# Reworking an antibody interface against a DUF1652 domain-containing protein

The target is a DUF1652 domain-containing protein from Pseudomonas, and the binder is an antibody Fv. Structures and outcomes here are all computed, never measured, so read every effect on binding as a prediction.

Target sequence: MAGYGLSSLEIKALLERVFLPDLCRCISRDNDNMDLTLISAEDPSVYVRVPGISLRSLDSSRAIADLVAQVKGLLVARKEAVGLDLPRKMKK

Starting design, heavy then light chain: VH: EVQLVESGGGLVQPGGSLRLSCAASGFTISSYEIHWVRQAPGKGLEWVGAINPSGGYINYADSVKGRFTISADTSKNTAYLQMNSLRAEDTAVYYCARLGDPVGLELFDYWGQGTLVTVSS VL: DIQMTQSPSSLSASVGDRVTITCRASQVIYAFLAWYQQKPGKAPKLLIYAAKRLQSGVPSRFSGSGSGTDFTLTISSLQPEDFATYYCQQYDSYPYTFGQGTKVEIK

Backbone model:
């Protein structure tokens, strides 16, 4: 039922691949909703959870890219909040 | 200041019913999951169930499924636990707890003081 | 359901002792493990989240370690206010489940 022409399984597989090396766990609540957890590859105790993502809202490559950027930004903010080391270029 | 206050506990006979309230202040319950956790006297903690008012989903432990109903009234900023067909093993202090930070950690950061339910002949 | 098994169920210790409590999950829960402290007549208090992250306001003598299935809570130098019951809890998936608890008593 995804409006992008991809099935829910295909969207989950794409998201899981795009976040590597960080681990993305996408768990369906129902046919249209999923919960996304992004776990830092550097430290599995550093993660973010985004509940209730509508698969129907992921109806374009731009919508998927926007979600990816948002979730990556949340993980970076979490890393900063717990004092995990960032890449050297980001500290400059 | 975030606060949760349970009320409605008491003595009830087996097969009876009781409704517990969890009044929240310092935050809006529609923005958080509210969970119920119970503790039998001298025993450990047991998760009972949860409600996500904004997402509309509710979940229960198998031990209470079909007998207990969780609900929320956002206009009163209060969650409820309706307990039916009570059994002696339901005797416990019942806590409500907030699942913290809507995005990110999802931890029980605030708990109420608990209310005692005693199911006895 | 994910079972959480704590060890030991109780222990006796003196002020200044190093105390170690273990918690084992029946399946992989990554780092989705919390530790709570509970004193008689009071609600549980969150100490450690994400297996090893210290909650704000919790003394640094408390630490957590582990990932996957095996987790440890350590109190490096036991203080009088640390005599309590400790619970681990998984929050990887519903139903959230707790260990049976470890009571830490005065020797």

H: and L: mark the binder's chains; residues without a prefix belong to the target. Numbering simply runs along each chain, so it won't match the usual antibody schemes.

The starting design sat mostly on target strands rich in arginine. L:Y30 lay on L23 and R25, L:D92 formed a salt bridge with R25, and L:F32 covered T37, I39, Y47 and R49. L:Y91 both packed on and hydrogen-bonded to Y47. Toward one edge, L:K52 and L:R53 paired with D43, while L:A50 sat on S45. On the heavy chain, H:Y57 rested on R29, and the third loop, H:V103 to H:E106, ran along Y47, R49 and R78.

Each round starts from the working design, the best one so far.

## 1. H:Y57→R / L:Y30→N

Introducing H:Y57→R/L:Y30→N into the binder was predicted to decrease its affinity for the target, so the working design stayed put. Both tyrosines had been lying on target arginines, H:Y57 on R29 and L:Y30 on R25 and L23. The model couldn't place either replacement with confidence. A likely problem is that arginine brings like charge toward R29, while asparagine is too small to replace a tyrosine ring.

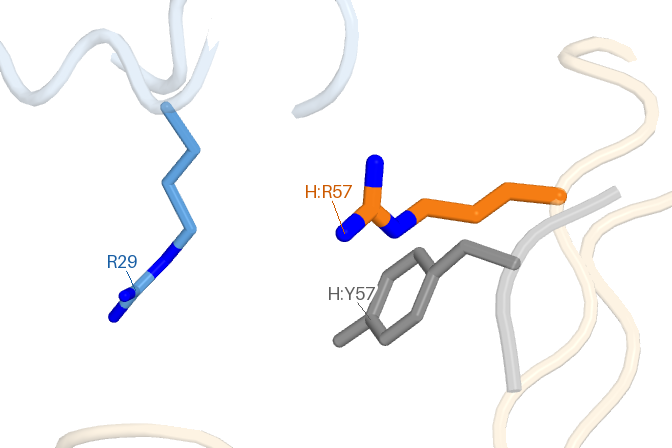
Close-up of H:Y57→R near target R29, with the old side chain in gray, the new one in orange and the target in blue. Here and below, any dashes link polar atoms that lie close in one sampled model; the text goes by what most predictions agree on, which may be fewer bonds.

## 2. L:F32→Y / L:A50→V

Per the model, L:F32→Y/L:A50→V probably impairs recognition of the target, and badly. The pair was dropped. L:F32 had covered T37, I39, Y47 and R49, and L:A50 had sat on S45; neither new side chain settled reliably. Both mutations add bulk, and tyrosine also brings a polar group to a partly greasy spot, which may be why they fit poorly. Which one did more harm can't be told.

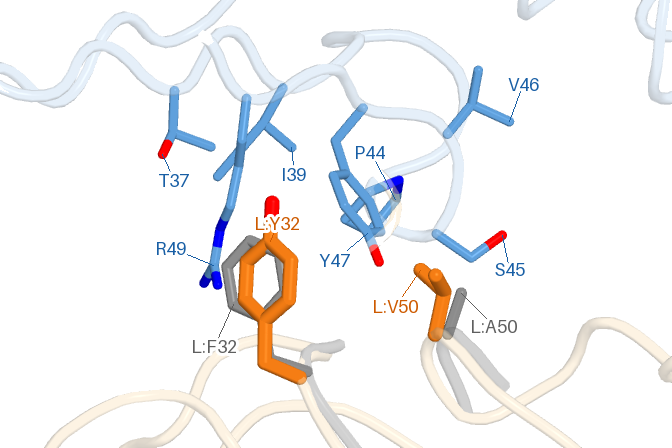
L:F32→Y and L:A50→V laid onto the earlier design's pose, near target T37, I39, S45, Y47 and R49.

## 3. L:F32→M / L:Y49→S

When L:F32→M/L:Y49→S was modeled, the complex with the target was stabilized, and both mutations joined the working design. L:M32 kept the contact with I39 and Y47 but gave up T37 and R49. L:Y49 had only grazed V82, and L:S49 touched nothing steadily. The pose shifted: H:Y57 and L:Y30 gained hydrogen bonds to R29 and R25, while H:G104 and H:L105 lost backbone ones to R49 and Y47. Perhaps the slimmer methionine let the binder resettle, though the two mutations weren't tested apart.

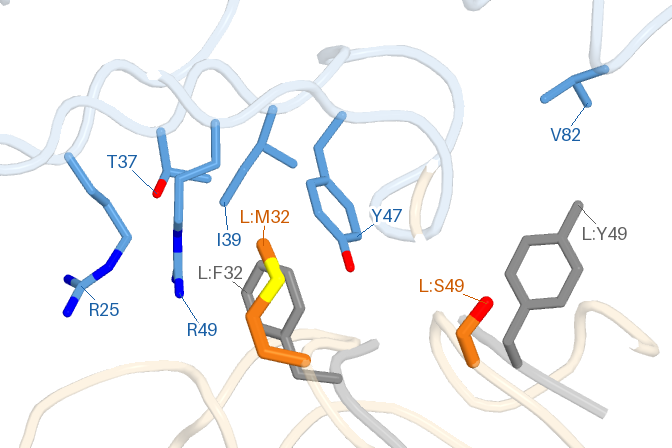
Close-up of L:F32→M and L:Y49→S near target R25, I39, Y47 and V82.

## 4. L:Y91→W / L:P95→D

Let's talk about L:Y91→W/L:P95→D. It is predicted to hurt binding to the target severely, and it wasn't kept. L:Y91 had packed on Y47 and hydrogen-bonded to it, with a backbone hydrogen bond to R49 besides. L:P95 had no steady contact of its own. Neither replacement found a trustworthy position. Tryptophan is larger than tyrosine and may not fit a site already this well used.

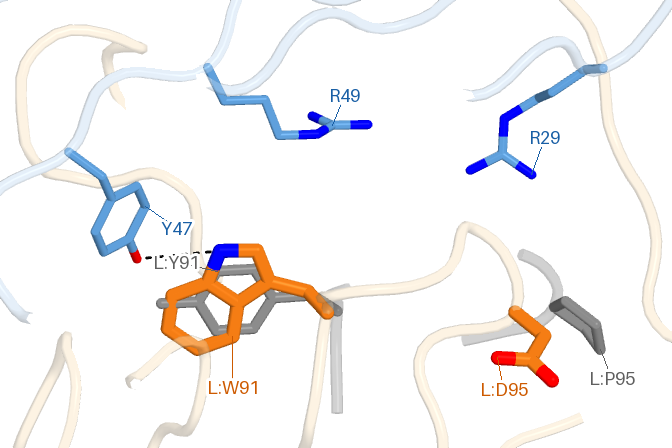
Close-up of L:Y91→W and L:P95→D near target R29, Y47 and R49.

## 5. L:A50→F / L:R53→Y

Introducing L:A50→F/L:R53→Y into the binder was predicted to decrease its affinity for the target by a wide margin. The working design carried on without it. L:A50 was a small residue against S45, and L:R53 now lay along R78 despite the like charge. The new rings had no dependable placement. Removing L:R53's charge should, if anything, have eased the repulsion, so the sheer size of phenylalanine at L:50 is the likelier trouble, though that is only an inference.

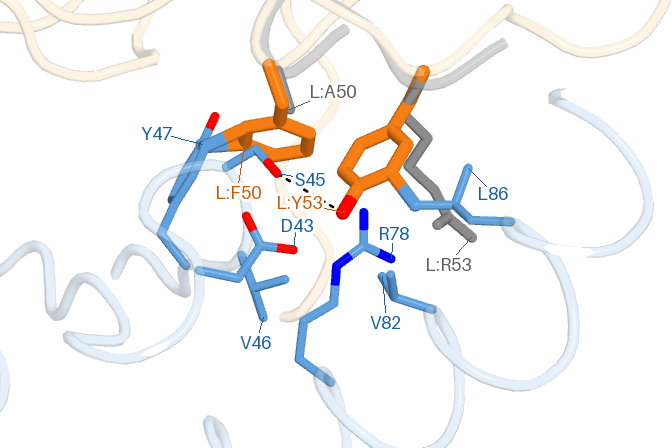
Close-up of L:A50→F and L:R53→Y near target D43, S45, Y47 and R78.

## 6. H:N52→Q / L:D92→P

Per the model, H:N52→Q/L:D92→P probably impairs recognition of the target, again by a large margin, and it was set aside. H:N52 had merely brushed P51 and G52. L:D92 had much more to lose: a salt bridge with R25 and a backbone hydrogen bond to R49. Proline has no charge to offer R25, which probably accounts for part of the drop, although neither new residue was confidently placed.

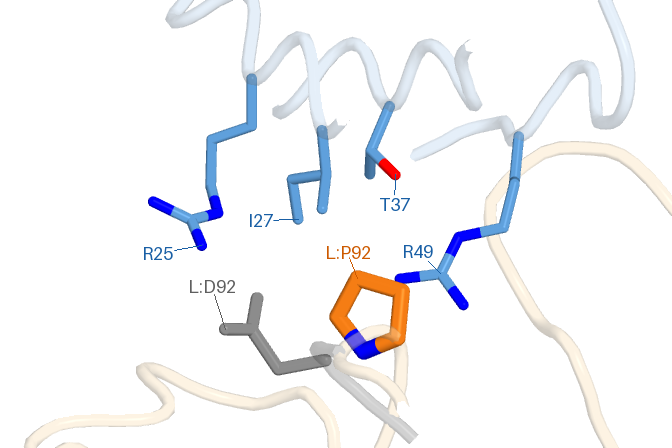
L:D92→P laid onto the earlier design's pose, near target R25, I27, T37 and R49.

## 7. H:L105→E / L:M32→F

When H:L105→E/L:M32→F was modeled, the complex with the target was strongly destabilized, so L:M32 stayed. H:L105 had packed on R78, but H:E105 made no steady contact, even with that arginine nearby. L:F32 regained T37 while keeping I39 and Y47. Elsewhere, L:Y30 lost its hydrogen bond to R25 and L:D92 its backbone one to R49. Those losses suit the result, but don't say which mutation caused them.

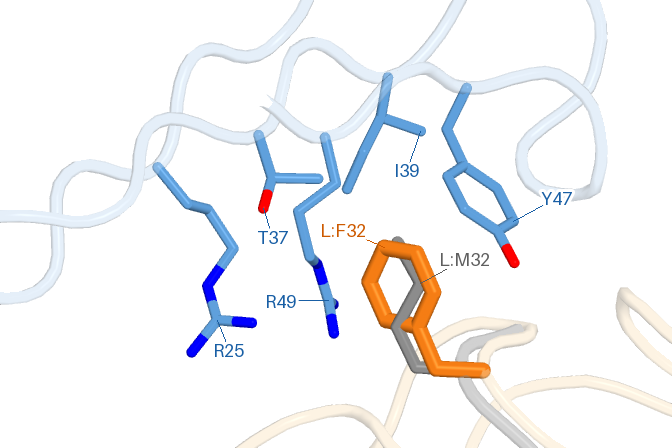
Close-up of L:M32→F near target T37, I39, Y47 and R49.

## 8. L:A50→G / L:Y94→A

Let's talk about L:A50→G/L:Y94→A. It is predicted to hurt binding to the target, and the working design didn't change. L:G50 only skimmed S45 and Y47, where L:A50 had packed on S45. L:Y94 had been lying on R29, and L:A94 reached nothing steadily. The pose moved and L:M32 picked up T37, but that evidently didn't compensate. Losing an aromatic ring beside R29 is a plausible reason.

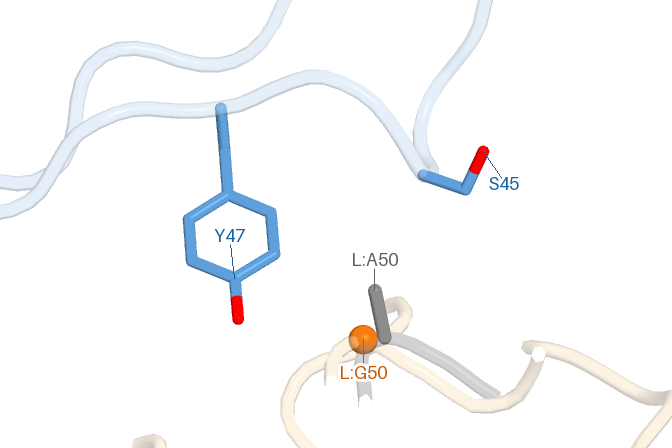
Close-up of L:A50→G near target S45 and Y47.

## 9. H:N59→W / L:Y94→W

Introducing H:N59→W/L:Y94→W into the binder was predicted to increase its affinity for the target, and both tryptophans were carried forward. H:N59 had scarcely met R29; H:W59 packed on R29 and N33 and hydrogen-bonded to D30. L:W94 kept its predecessor's place on R29. As the pose shifted, H:V103 reached L74 and L:Y96 hydrogen-bonded to D35, while H:Y57 let go of R29 and L:A31 of P44. Large aromatic surface against R29 probably helped, but the pair shares the credit.

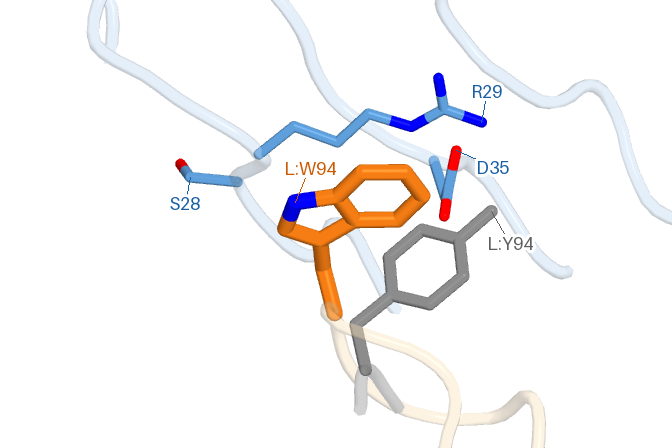
Close-up of L:Y94→W near target S28, R29 and D35.

## 10. L:S93→R / L:W94→D

Per the model, L:S93→R/L:W94→D probably impairs recognition of the target, so it went no further. L:D94 did form a salt bridge with R29 in place of the tryptophan's packing. But L:R93 packed on I27 with its charge close to R25, an unfavorable pairing. The hydrogen bonds from H:W59 to D30 and L:Y96 to D35 also vanished, and a salt bridge from L:K52 to D43 didn't make up for it.

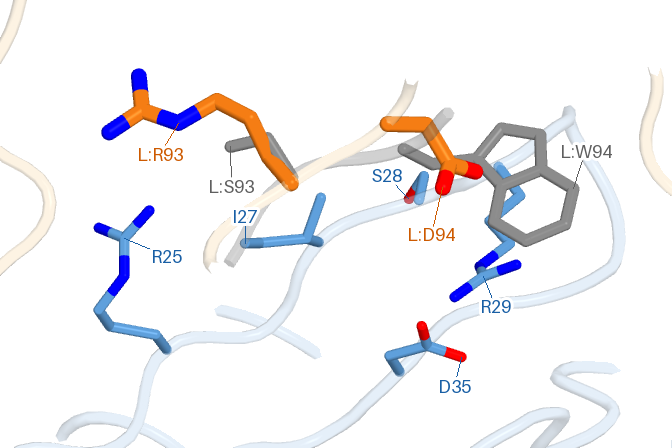
Close-up of L:S93→R and L:W94→D near target R25, I27, R29 and D35.

## 11. H:L105→G / L:W94→A

When H:L105→G/L:W94→A was modeled, the complex with the target was destabilized, and the working design held. L:A94 lost the packing on R29. H:G105 gained a backbone hydrogen bond to Y47, where H:L105 had made only marginal contact. The shifted pose also put H:E33 on P51 and H:P102 on R49, but cost H:W59 its hydrogen bond to D30 and H:V103 its hold on L74. The missing tryptophan surface is a reasonable suspect.

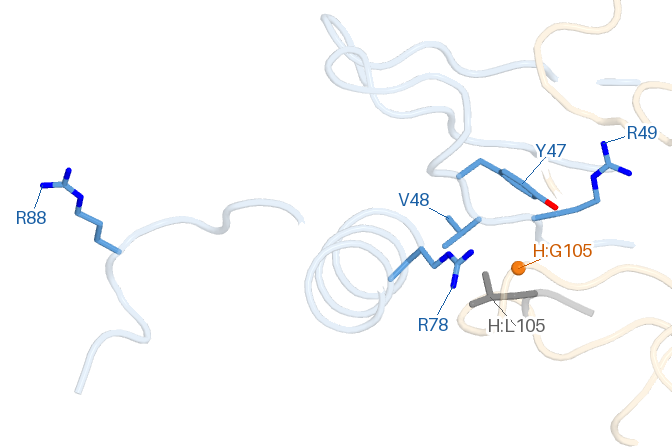
Close-up of H:L105→G near target Y47, R49, R78 and R88.

## 12. H:W59→N / L:M32→F

Let's talk about H:W59→N/L:M32→F. It is predicted to hurt binding to the target severely, and neither reversal was adopted. H:N59 barely met R29, giving up N33 and D30. L:F32 touched the same T37, I39 and Y47 as L:M32, so contacts don't show what that swap did. H:Y57 returned to R29, yet H:V103 lost L74 and L:Y96 lost D35. Asparagine's small side chain can't match tryptophan's reach here, which may explain much of the fall.

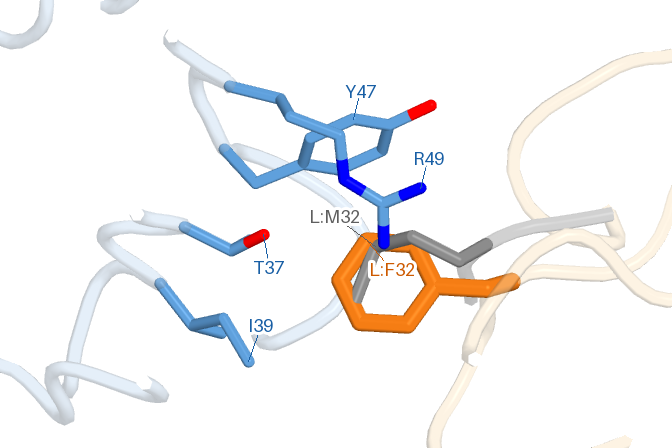
Close-up of L:M32→F near target T37, I39, Y47 and R49.

## 13. H:L105→W / L:Y30→R

Introducing H:L105→W/L:Y30→R into the binder was predicted to decrease its affinity for the target, leaving the working design as it was. L:Y30 had packed on L23, R25 and I39 and hydrogen-bonded to R25. L:R30 kept some packing but set one positive charge beside another. H:W105, for all its size, only grazed R78. The charge clash at R25 is the simplest explanation.

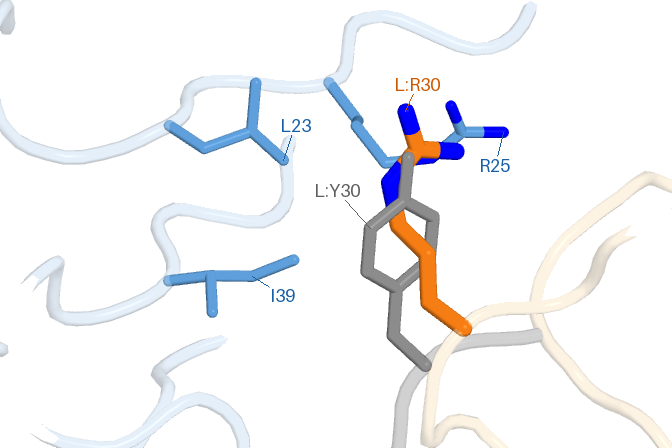
Close-up of L:Y30→R near target L23, R25 and I39.

## 14. L:Y30→M / L:S49→N

Per the model, L:Y30→M/L:S49→N probably leaves recognition of the target about as it was, so there was no cause to adopt it. L:M30 still packed on R25 but lost L23, I39 and the hydrogen bond. L:N49 just reached R78. Meanwhile L:R53 gained a salt bridge with D43 and a hydrogen bond to S45, which may have offset the losses. Uncharged methionine at least avoids repelling R25.

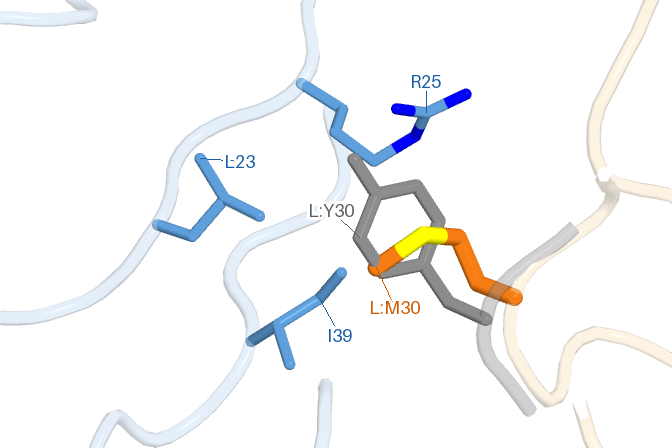
Close-up of L:Y30→M near target L23, R25 and I39.

## 15. H:D101→E / L:Y30→R

When H:D101→E/L:Y30→R was modeled, the complex with the target was destabilized, and the tyrosine stayed. Position H:101 had no steady contact before or after. L:R30 packed only on R25, with like charges close together and the tyrosine's hydrogen bond gone. As in round 13, repulsion from R25 probably matters.

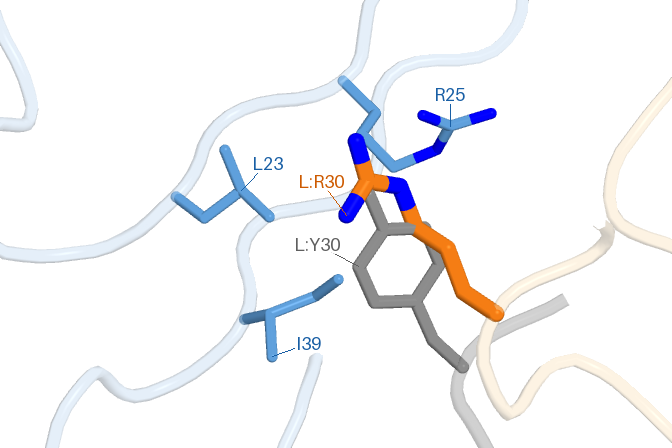
Close-up of L:Y30→R near target L23, R25 and I39.

## 16. H:V103→T / H:L105→P

Let's talk about H:V103→T/H:L105→P. It is predicted to help binding to the target, and both mutations entered the working design. Oddly, neither site gained contact: H:T103 only brushed L74 and R78, where H:V103 had packed on L74, and H:P105 touched nothing steadily. The gain appeared next door, where H:P102 packed on L74 and made a backbone hydrogen bond to R78. That may be the benefit, but the contacts can't divide it between the two mutations.

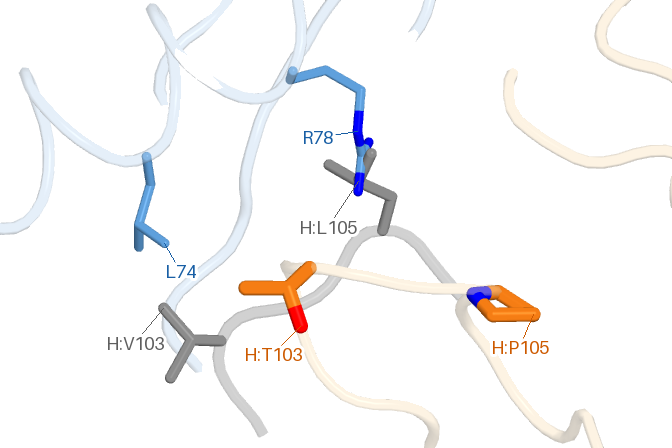
H:V103→T and H:L105→P near target L74 and R78, with the old binder laid onto the new pose.

## 17. H:G55→L / L:Q55→A

Introducing H:G55→L/L:Q55→A into the binder was predicted to decrease its affinity for the target, so the design from round 16 remained in place. H:L55 packed on G52, where glycine had made no steady contact; L:55 had none either way. H:Y57 and L:W94 gained hydrogen bonds to N33 and D35, but H:W59 lost D30 and N33. The added bulk at H:55 may have disturbed that tryptophan.

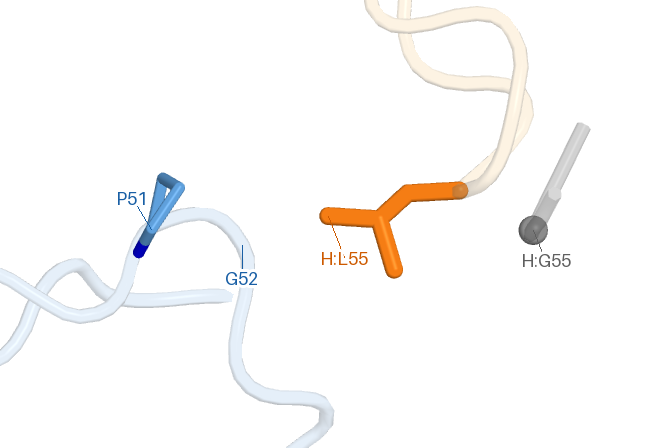
Close-up of H:G55→L near target P51 and G52.

## The design that came out on top

The best design was the one from round 16, predicted to bind far better than the start. It carries L:F32→M/L:Y49→S, H:N59→W/L:Y94→W and H:V103→T/H:L105→P.

Final design, heavy then light chain: VH: EVQLVESGGGLVQPGGSLRLSCAASGFTISSYEIHWVRQAPGKGLEWVGAINPSGGYIWYADSVKGRFTISADTSKNTAYLQMNSLRAEDTAVYYCARLGDPTGPELFDYWGQGTLVTVSS VL: DIQMTQSPSSLSASVGDRVTITCRASQVIYAMLAWYQQKPGKAPKLLISAAKRLQSGVPSRFSGSGSGTDFTLTISSLQPEDFATYYCQQYDSWPYTFGQGTKVEIK

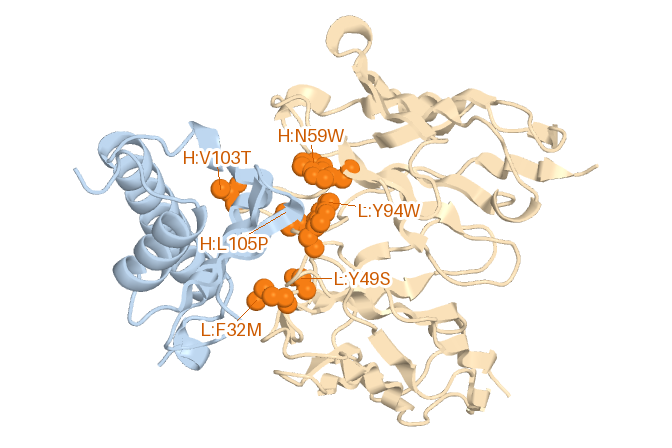
The whole final complex, target pale blue and binder pale orange, with the side chains that differ from the start as orange spheres.

## What this target wants from a binder

The predictions favor broad, uncharged side chains along the arginine-rich strands, with acids where they can pair. Around R29, they favor tryptophan at H:59 and L:94: every round that removed either one came out worse, though always with a second mutation. An acid at L:94 did pair with R29, but that design still lost ground.

At R25, L:D92 supplies a salt bridge and L:Y30 packing plus a hydrogen bond. Methionine at L:30 was tolerated; arginine fared worse twice, so avoid adding positive charge there. In the final model, H:E33 and H:E106 also pair with R29 and R78, though neither was ever mutated.

Over I39 and Y47, methionine at L:32 did better than phenylalanine or tyrosine in the pairs tried. Keep L:Y91 against Y47 and R49, and keep L:50 small but not bare: alanine outlasted glycine, valine and phenylalanine, again never tested alone.

In the third heavy loop, the predictions favor letting H:P102 meet L74 and R78. Proline at H:105 succeeded alongside H:T103, while glutamate, glycine and tryptophan there all came in losing pairs. With so many mutations tested in twos, single changes would be the natural next check.